# Designing a nanobody against a bacterial NIPSNAP domain-containing protein

The target is a NIPSNAP domain-containing protein from bacteria.

Target sequence: MKTYELRTYWLSTPEAAQAYVDTHWPRHIPSLSKFGITTRGIWLAAATEYDPSNRVVALVSYADGIDPAAASADFMGSADFREDMAGFSPADILRVEAVALEPAAASPLA

Starting nanobody, numbered sequentially along the chain: QVQLVESVGGLVQPGDSLRLSCAASGPSSFILAMAWFRQVPGKEREFVSHIYLWDETHYADSVEGRFTISRDSAKRTVYLQMNTLAPEDTAAYYCAASSEKPGLYYRPESYDSWGQGTLVTVSS

Structure prediction before any mutation:
């Protein structure tokens, strides 16, 4: 059974969130695959009056037998990661949250 | 929850160098910032150095030019290279981490995980 992880990234501006989704995450997709991390979806969260924050949401899965923490750390220390993030300011990433998920029996993703 | 473990400190002579390390372990989490603070008994923790994504760094005036912070993301480890040590650098050194960009990087309240501390003594 695959381990899933829902990630939320808070970005400083709408422009940073758009760049993250449109430019940097597409680069991450093949890079993450090298580390056993499959991208299942990437989204811009809708900003509202009650939550005007600029958020990108990503769903990933980890291949069987891979330690999620180790795989993510290896990716973040890699040349692929640095190349993926070229042109993006680290100051624009304000917060990252991750929630580990196990698929329910009826879930279309398993 | 992230656990932070500092390397063993030491007793050194004035002018010596010492390198501290701090390794993060535990469940998957994103660490955006890591920092070093120090504390002399009876005083509040004092900011030493801070490192953020892509090796953006900040230093307290008292250590700038002598101390260097660096990071190995693959090992989830931060380092503090301390050169030209003086007796006034004697303190317990604490590693700190945050899953958020610190609003005020020099404030201990900006960090949500802490190591147990390691003693560095510079003889007088």
């Amino acid at each position: 059974m695959k381990t899933y992880e829902l990630r939320t990234y808070w970005l400083s501006t709408p422009e940073a969130a758009q760049a993250y989704v449109d430019t940097h995450w597409p680069r991450h997709i093949p890079s993450l695959s090298k580390f056993g991390i499959t991208t299942r979806g990437i989204w811009l969260a809708a900003a509202t009056e009650y939550d005007p924050s600029n958020r990108v949401v990503a769903l990933v899965s980890y291949a069987d037998g891979i330690d999620p923490a180790a795989a993510s750390a290896d990716f973040m220390g890699s040349a692929d990661f640095r190349e993926d993030m070229a042109g993006f300011s680290p100051a624009d990433i304000l917060r990252v949250e991750a929630v580990a998920l196990e698929p329910a029996a009826a879930s279309p993703l398993a | 929850q992230v656990q932070l473990v500092e390397s063993v400190g030491g007793l050194v002579q004035p002018g010596d160098s010492l390198r501290l390390s701090c390794a993060a372990s535990g469940p998957s989490s994103f660490i955006l910032a890591m920092a070093w603070f120090r504390q002399v008994p009876g005083k509040e923790r004092e900011f030493v150095s801070h490192i953020y994504l892509w090796d953006e760094t900040h230093y307290a005036d008292s250590v700038e030019g002598r101390f260097t912070i660096s990071r190995d993301s693959a090992k989830r480890t931060v380092y503090l290279q301390m050169n030209t040590l003086a007796p006034e650098d004697t303190a317990a050194y604490y590693c700190a981490a945050s899953s958020e960009k610190p609003g005020l990087y020099y404030r201990p309240e900006s960090y949500d995980s802490w190591g147990q501390g390691t003693l560095v003594t510079v003889s007088s």

All structures and binding effects here are computed rather than measured, so they may be mistaken.

## Trial 1: threonine in place of Ser28

With threonine in place of the binder's Ser28, predicted binding stays level. Neither side chain makes a lasting target contact from this CDR1 position, so the starting design remains the baseline.

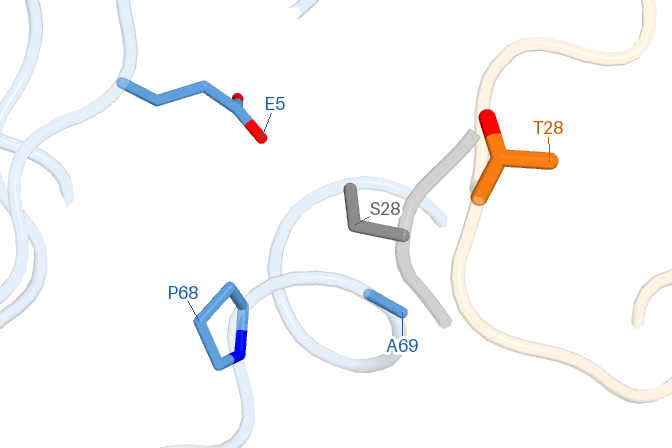
Threonine in place of Ser28 near target Glu5, Pro68 and Ala69, with the old side chain gray, the new one orange and target residues blue. Only one of the repeated predictions is pictured each time, with dashes for its possible hydrogen bonds; only those that persist from model to model count as bonds in the text.

## Trial 2: isoleucine in place of Leu32

Isoleucine in place of Leu32 is expected to leave the binder less able to bind. The CDR1 leucine rests against Arg95 and Val96 on a target strand, whereas the variant cannot be placed reliably. Branching closer to the backbone may fit this spot poorly, and leucine stays.

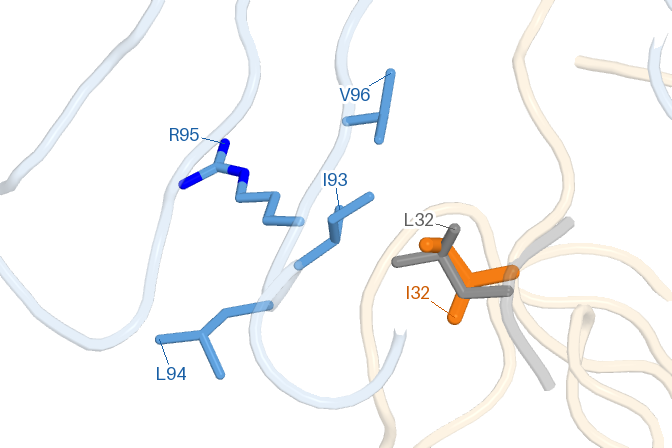
Isoleucine in place of Leu32, with target Ile93, Leu94, Arg95 and Val96.

## Trial 3: tyrosine in place of Leu53

Tyrosine in place of Leu53 is predicted to bind more strongly than the baseline. The CDR2 leucine touches target Pro90 and Ile93. Tyrosine gives up Ile93 but keeps Pro90 and hydrogen-bonds to its backbone, which plausibly explains the gain.

Binder Trp54 also picks up target Ala91, while binder Phe30 loses Arg7 and Ala98, and Leu32 loses Val96. Tyr53 joins the baseline.

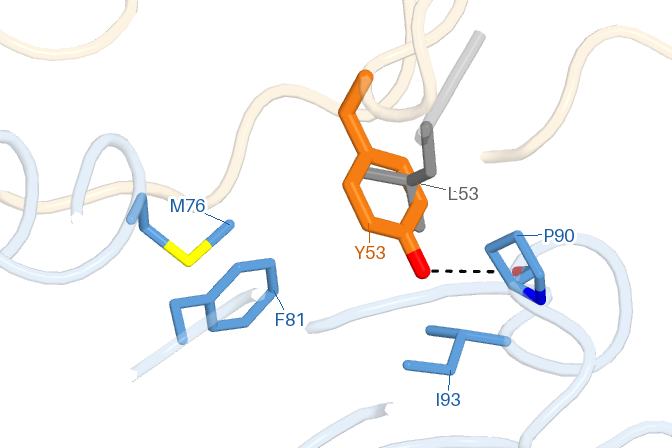
Tyrosine in place of Leu53, with target Met76, Phe81, Pro90 and Ile93.

## Trial 4: lysine in place of Ser28

Lysine in place of Ser28 comes out with lower predicted affinity. In the current baseline, the serine hydrogen-bonds to target Glu5 and sits against Ala69. Lysine might pair with a glutamate in principle, but no dependable pose emerges, perhaps because it is too long. Serine stays.

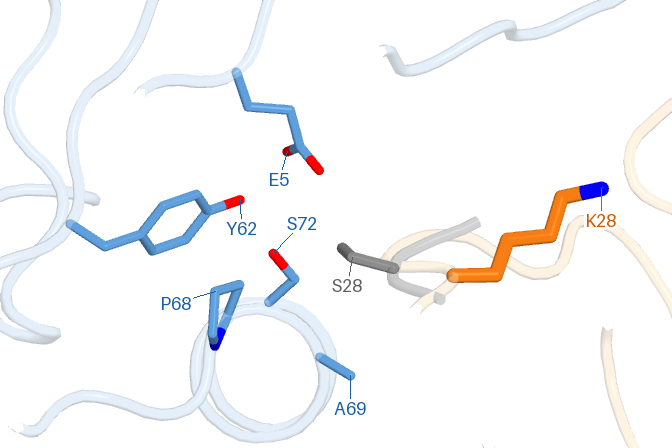
Lysine in place of Ser28, with target Glu5, Tyr62, Pro68, Ala69 and Ser72.

## Trial 5: isoleucine in place of Trp54, valine in place of Lys101

Together, isoleucine in place of Trp54 and valine in place of Lys101 lower modelled affinity sharply. The CDR2 tryptophan covers target Pro90 and Ala91, while the CDR3 lysine lies against target Leu94 and shares a backbone hydrogen bond with it. The variant's pose is uncertain and the two effects cannot be separated. Neither change is kept.

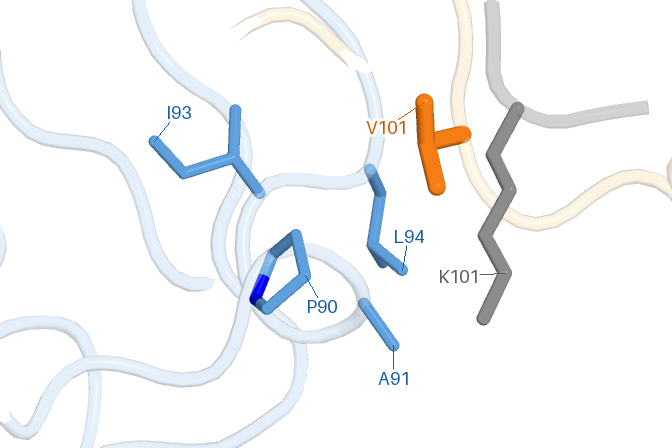
Valine in place of Lys101, with target Pro90, Ala91, Ile93 and Leu94.

## Trial 6: tryptophan in place of Phe30

With tryptophan in place of Phe30, computed binding is essentially unchanged. The larger CDR1 ring keeps target Met76 and Val96 and reaches Tyr9, and binder Leu32 gains target Ile93. The extra contact brings no clear benefit, so phenylalanine stays.

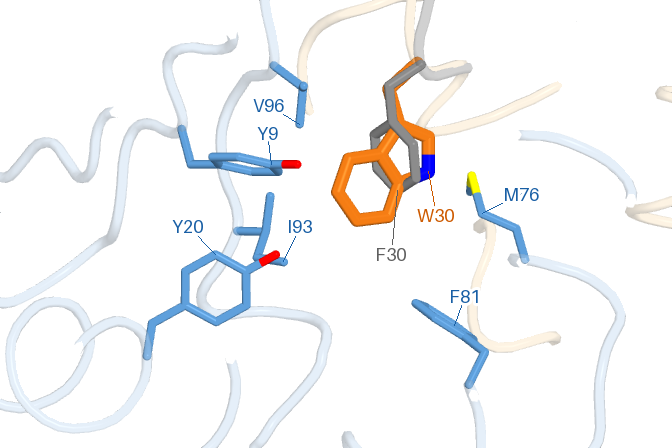
Tryptophan in place of Phe30, with target Tyr9, Tyr20, Met76, Phe81, Ile93 and Val96.

## Trial 7: phenylalanine in place of Gly26

Predicted binding holds steady with phenylalanine in place of Gly26. The CDR1 glycine only grazes target Ala69, whereas the ring settles against it. Binder Phe30 gains target Arg7, framework Arg76 reaches Ala69, and Lys101 hydrogen-bonds to the backbone of Ala91.

However, binder Ser28 loses both Glu5 and Ala69. Gains and losses may cancel, and glycine stays.

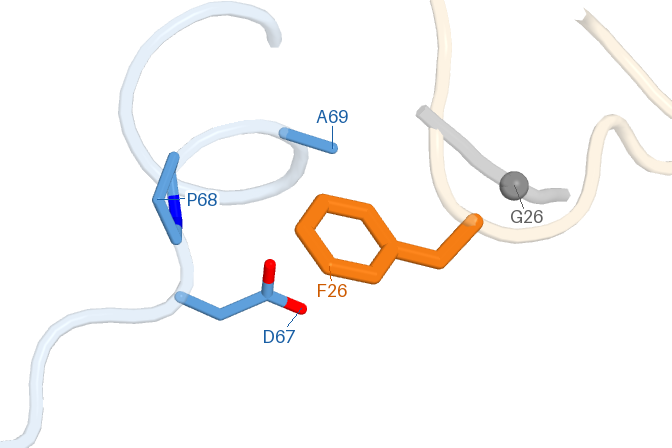
Phenylalanine in place of Gly26, with target Asp67, Pro68 and Ala69.

## Trial 8: threonine in place of Ser28, alongside Tyr53

Threonine in place of Ser28, now on the Tyr53 baseline, is expected to leave the binder just as able to bind. It keeps the hydrogen bond to target Glu5 but loses Ala69, suggesting that the hydroxyl matters more than that contact. Serine is retained.

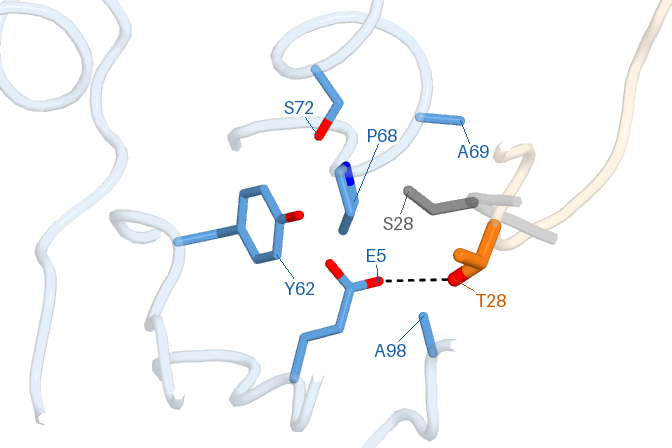
Threonine in place of Ser28, with target Glu5, Tyr62, Pro68, Ala69, Ser72 and Ala98.

## Trial 9: aspartate in place of Lys101

Aspartate in place of Lys101 is predicted to bind far more weakly than the baseline. No reliable pose replaces the lysine's packing and backbone bond with target Leu94. Lysine can lay its hydrocarbon stretch against a leucine, while aspartate would bring a charge close to that nonpolar surface, a likely mismatch. The change is dropped.

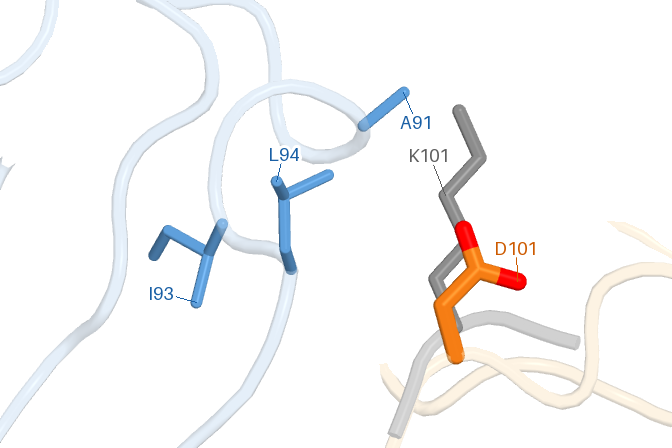
Aspartate in place of Lys101, with target Ala91, Ile93 and Leu94.

## Trial 10: threonine in place of Ser29, leucine in place of Lys101

Threonine in place of Ser29 and leucine in place of Lys101 together earn a higher predicted affinity. Neither residue at CDR1 position 29 contacts the target consistently. Leu101 preserves the packing and backbone bond with target Leu94 and adds Ala91.

A nonpolar side chain on this nonpolar patch is an appealing explanation, but neither change is tested alone. Both enter the baseline.

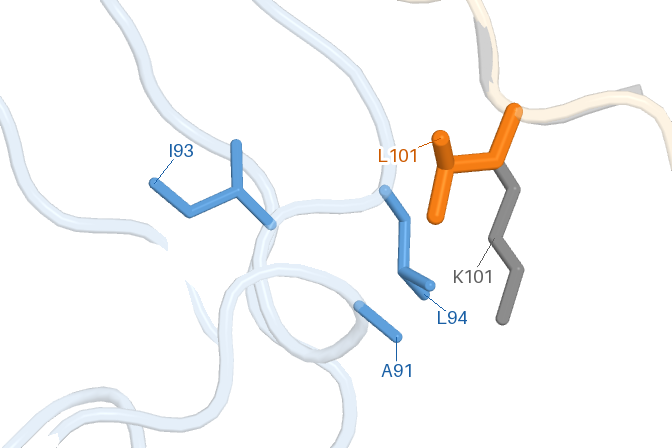
Leucine in place of Lys101, with target Ala91, Ile93 and Leu94.

## Trial 11: methionine in place of Phe30

Methionine in place of Phe30 raises modelled affinity over the baseline. Phenylalanine here touches target Arg7, Met76, Val96 and Ala98. Methionine keeps only Met76 and Val96, but binder Ser28 gains a hydrogen bond to Arg7 through its backbone.

The slimmer, flexible side chain may let CDR1 seat itself better. Met30 is carried forward.

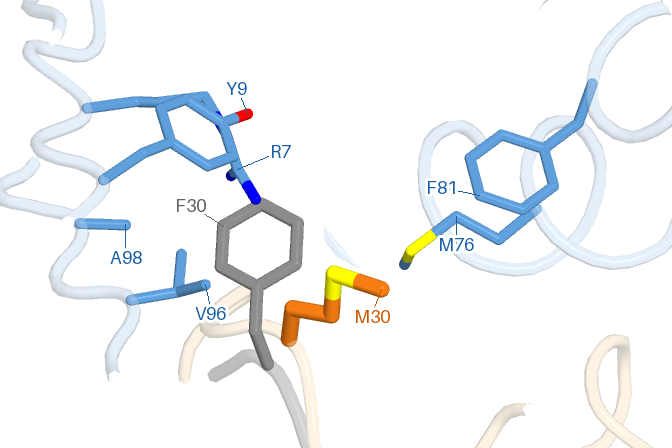
Methionine in place of Phe30, with target Arg7, Tyr9, Met76, Phe81, Val96 and Ala98.

## Trial 12: alanine in place of Ser28

With alanine in place of Ser28, computed binding deteriorates. Alanine keeps target Ala69 and adds Pro68, but the hydrogen bonds to Glu5 and Arg7 disappear. Binder Leu32 gains target Val96 and binder Arg76 gains Ala69, apparently too little to compensate. Serine stays.

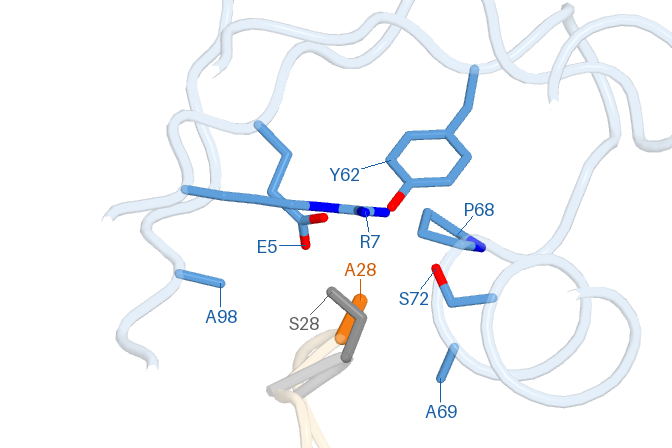
Alanine in place of Ser28, with target Glu5, Arg7, Tyr62, Pro68, Ala69, Ser72 and Ala98.

## Trial 13: tryptophan in place of Met30, tyrosine in place of Trp54

Predicted binding drops steeply with tryptophan in place of Met30 and tyrosine in place of Trp54. Trp30 adds target Tyr9 to Met76 and Val96, while Tyr54 holds Pro90 but loses Ala91. Binder Ser28 also loses its Arg7 bond and Ala69 contact, and Leu32 loses Ile93.

Tryptophan at 30 earlier only matched phenylalanine, which methionine outperformed, so both changes could contribute. Neither is kept.

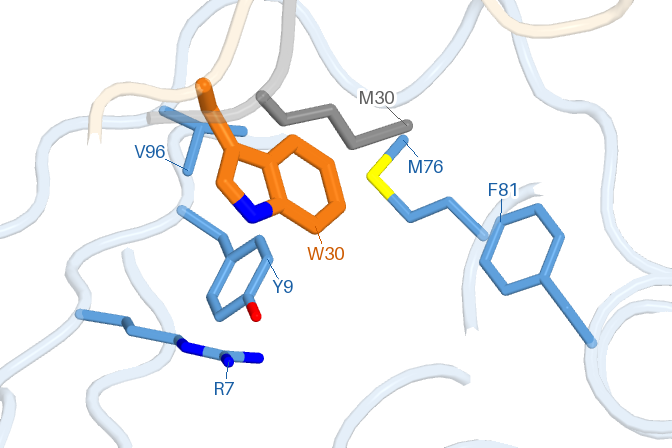
Tryptophan in place of Met30, with target Arg7, Tyr9, Met76, Phe81 and Val96.

## Trial 14: proline in place of Ser99

Proline in place of Ser99 is expected to leave the binder about as able to bind. Both residues make a backbone-to-backbone hydrogen bond from CDR3 to target Val96. Proline lacks an amide hydrogen, so the bond presumably uses its carbonyl. Serine stays.

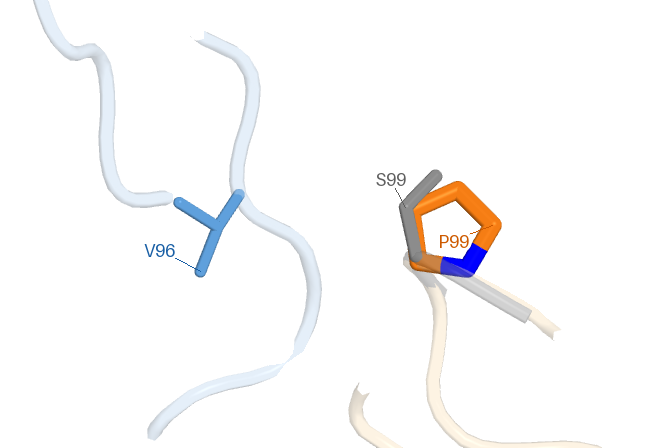
Proline in place of Ser99, with target Val96.

## Trial 15: leucine in place of Trp54

Leucine in place of Trp54 is predicted to bind much more weakly than the baseline, and the binder cannot be positioned with confidence. This single change suggests that being nonpolar is not enough: covering target Pro90 and Ala91 seems to need tryptophan's broad ring. Tryptophan stays.

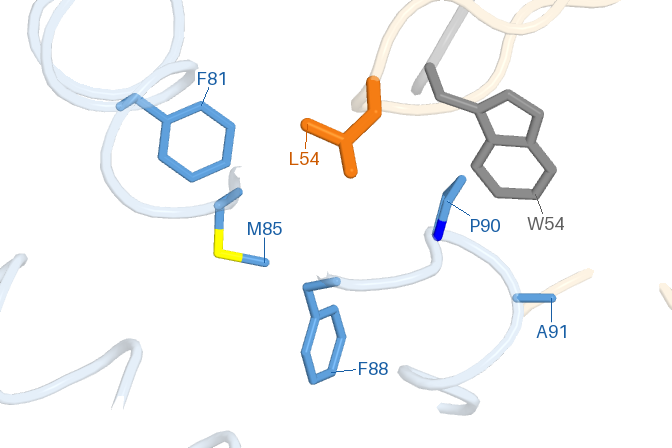
Leucine in place of Trp54, with target Phe81, Met85, Phe88, Pro90 and Ala91.

## Trial 16: asparagine in place of Ser99

Asparagine in place of Ser99 comes out with higher predicted affinity. It keeps the backbone bond to target Val96 and adds a side-chain hydrogen bond to that residue's backbone. Its longer amide probably reaches a partner that serine and proline leave unused. Asn99 is kept.

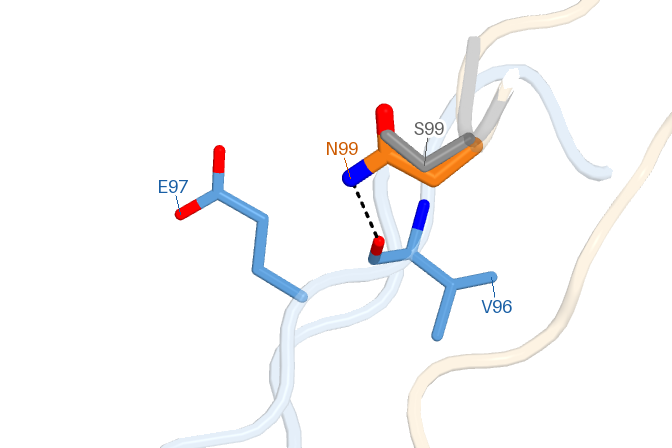
Asparagine in place of Ser99, with target Val96 and Glu97.

## The resulting design

The best design combines Thr29, Met30, Tyr53, Asn99 and Leu101. It is predicted to bind far better than the starting nanobody, with a confidently modelled interface.

Final sequence: QVQLVESVGGLVQPGDSLRLSCAASGPSTMILAMAWFRQVPGKEREFVSHIYYWDETHYADSVEGRFTISRDSAKRTVYLQMNTLAPEDTAAYYCAASNELPGLYYRPESYDSWGQGTLVTVSS

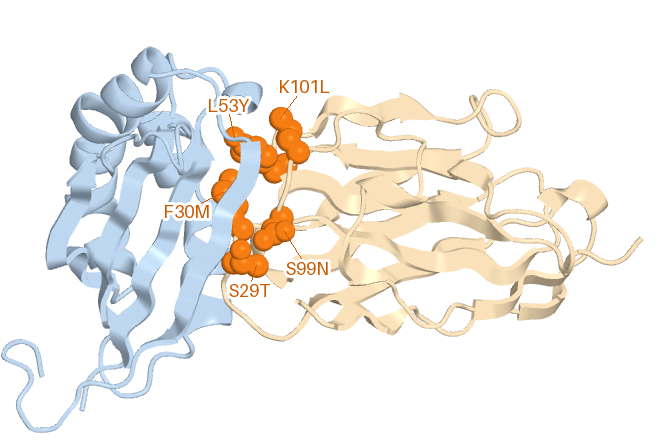
The whole final complex, with the target pale blue, the binder pale orange and side chains that differ from the start as orange spheres.

## What this target wants from a binder

The predictions favor a binder that engages the target stretch from Pro90 to Val96 through both nonpolar packing and backbone hydrogen bonds. In CDR2, that means Trp54 over Pro90 and Ala91, and Tyr53 bonding to the Pro90 backbone. In CDR3, it means Asn99 bonding to Val96 and a side chain with nonpolar reach, such as Leu101, against Ala91 and Leu94. Binder Glu100 forms a salt bridge with target Arg95, though it is never varied.

In CDR1, the models favor a small hydroxyl side chain at 28 for target Glu5, flexible methionine at 30 against Met76 and Val96, and leucine at 32 along Ile93 to Val96. Binder Thr29 also bonds to the Val96 backbone in the final model.

They disfavor replacing Trp54 with smaller residues, aspartate at 101, isoleucine at 32, and lysine or alanine at 28. Larger rings at 26 or 30 add contacts without improving predicted binding.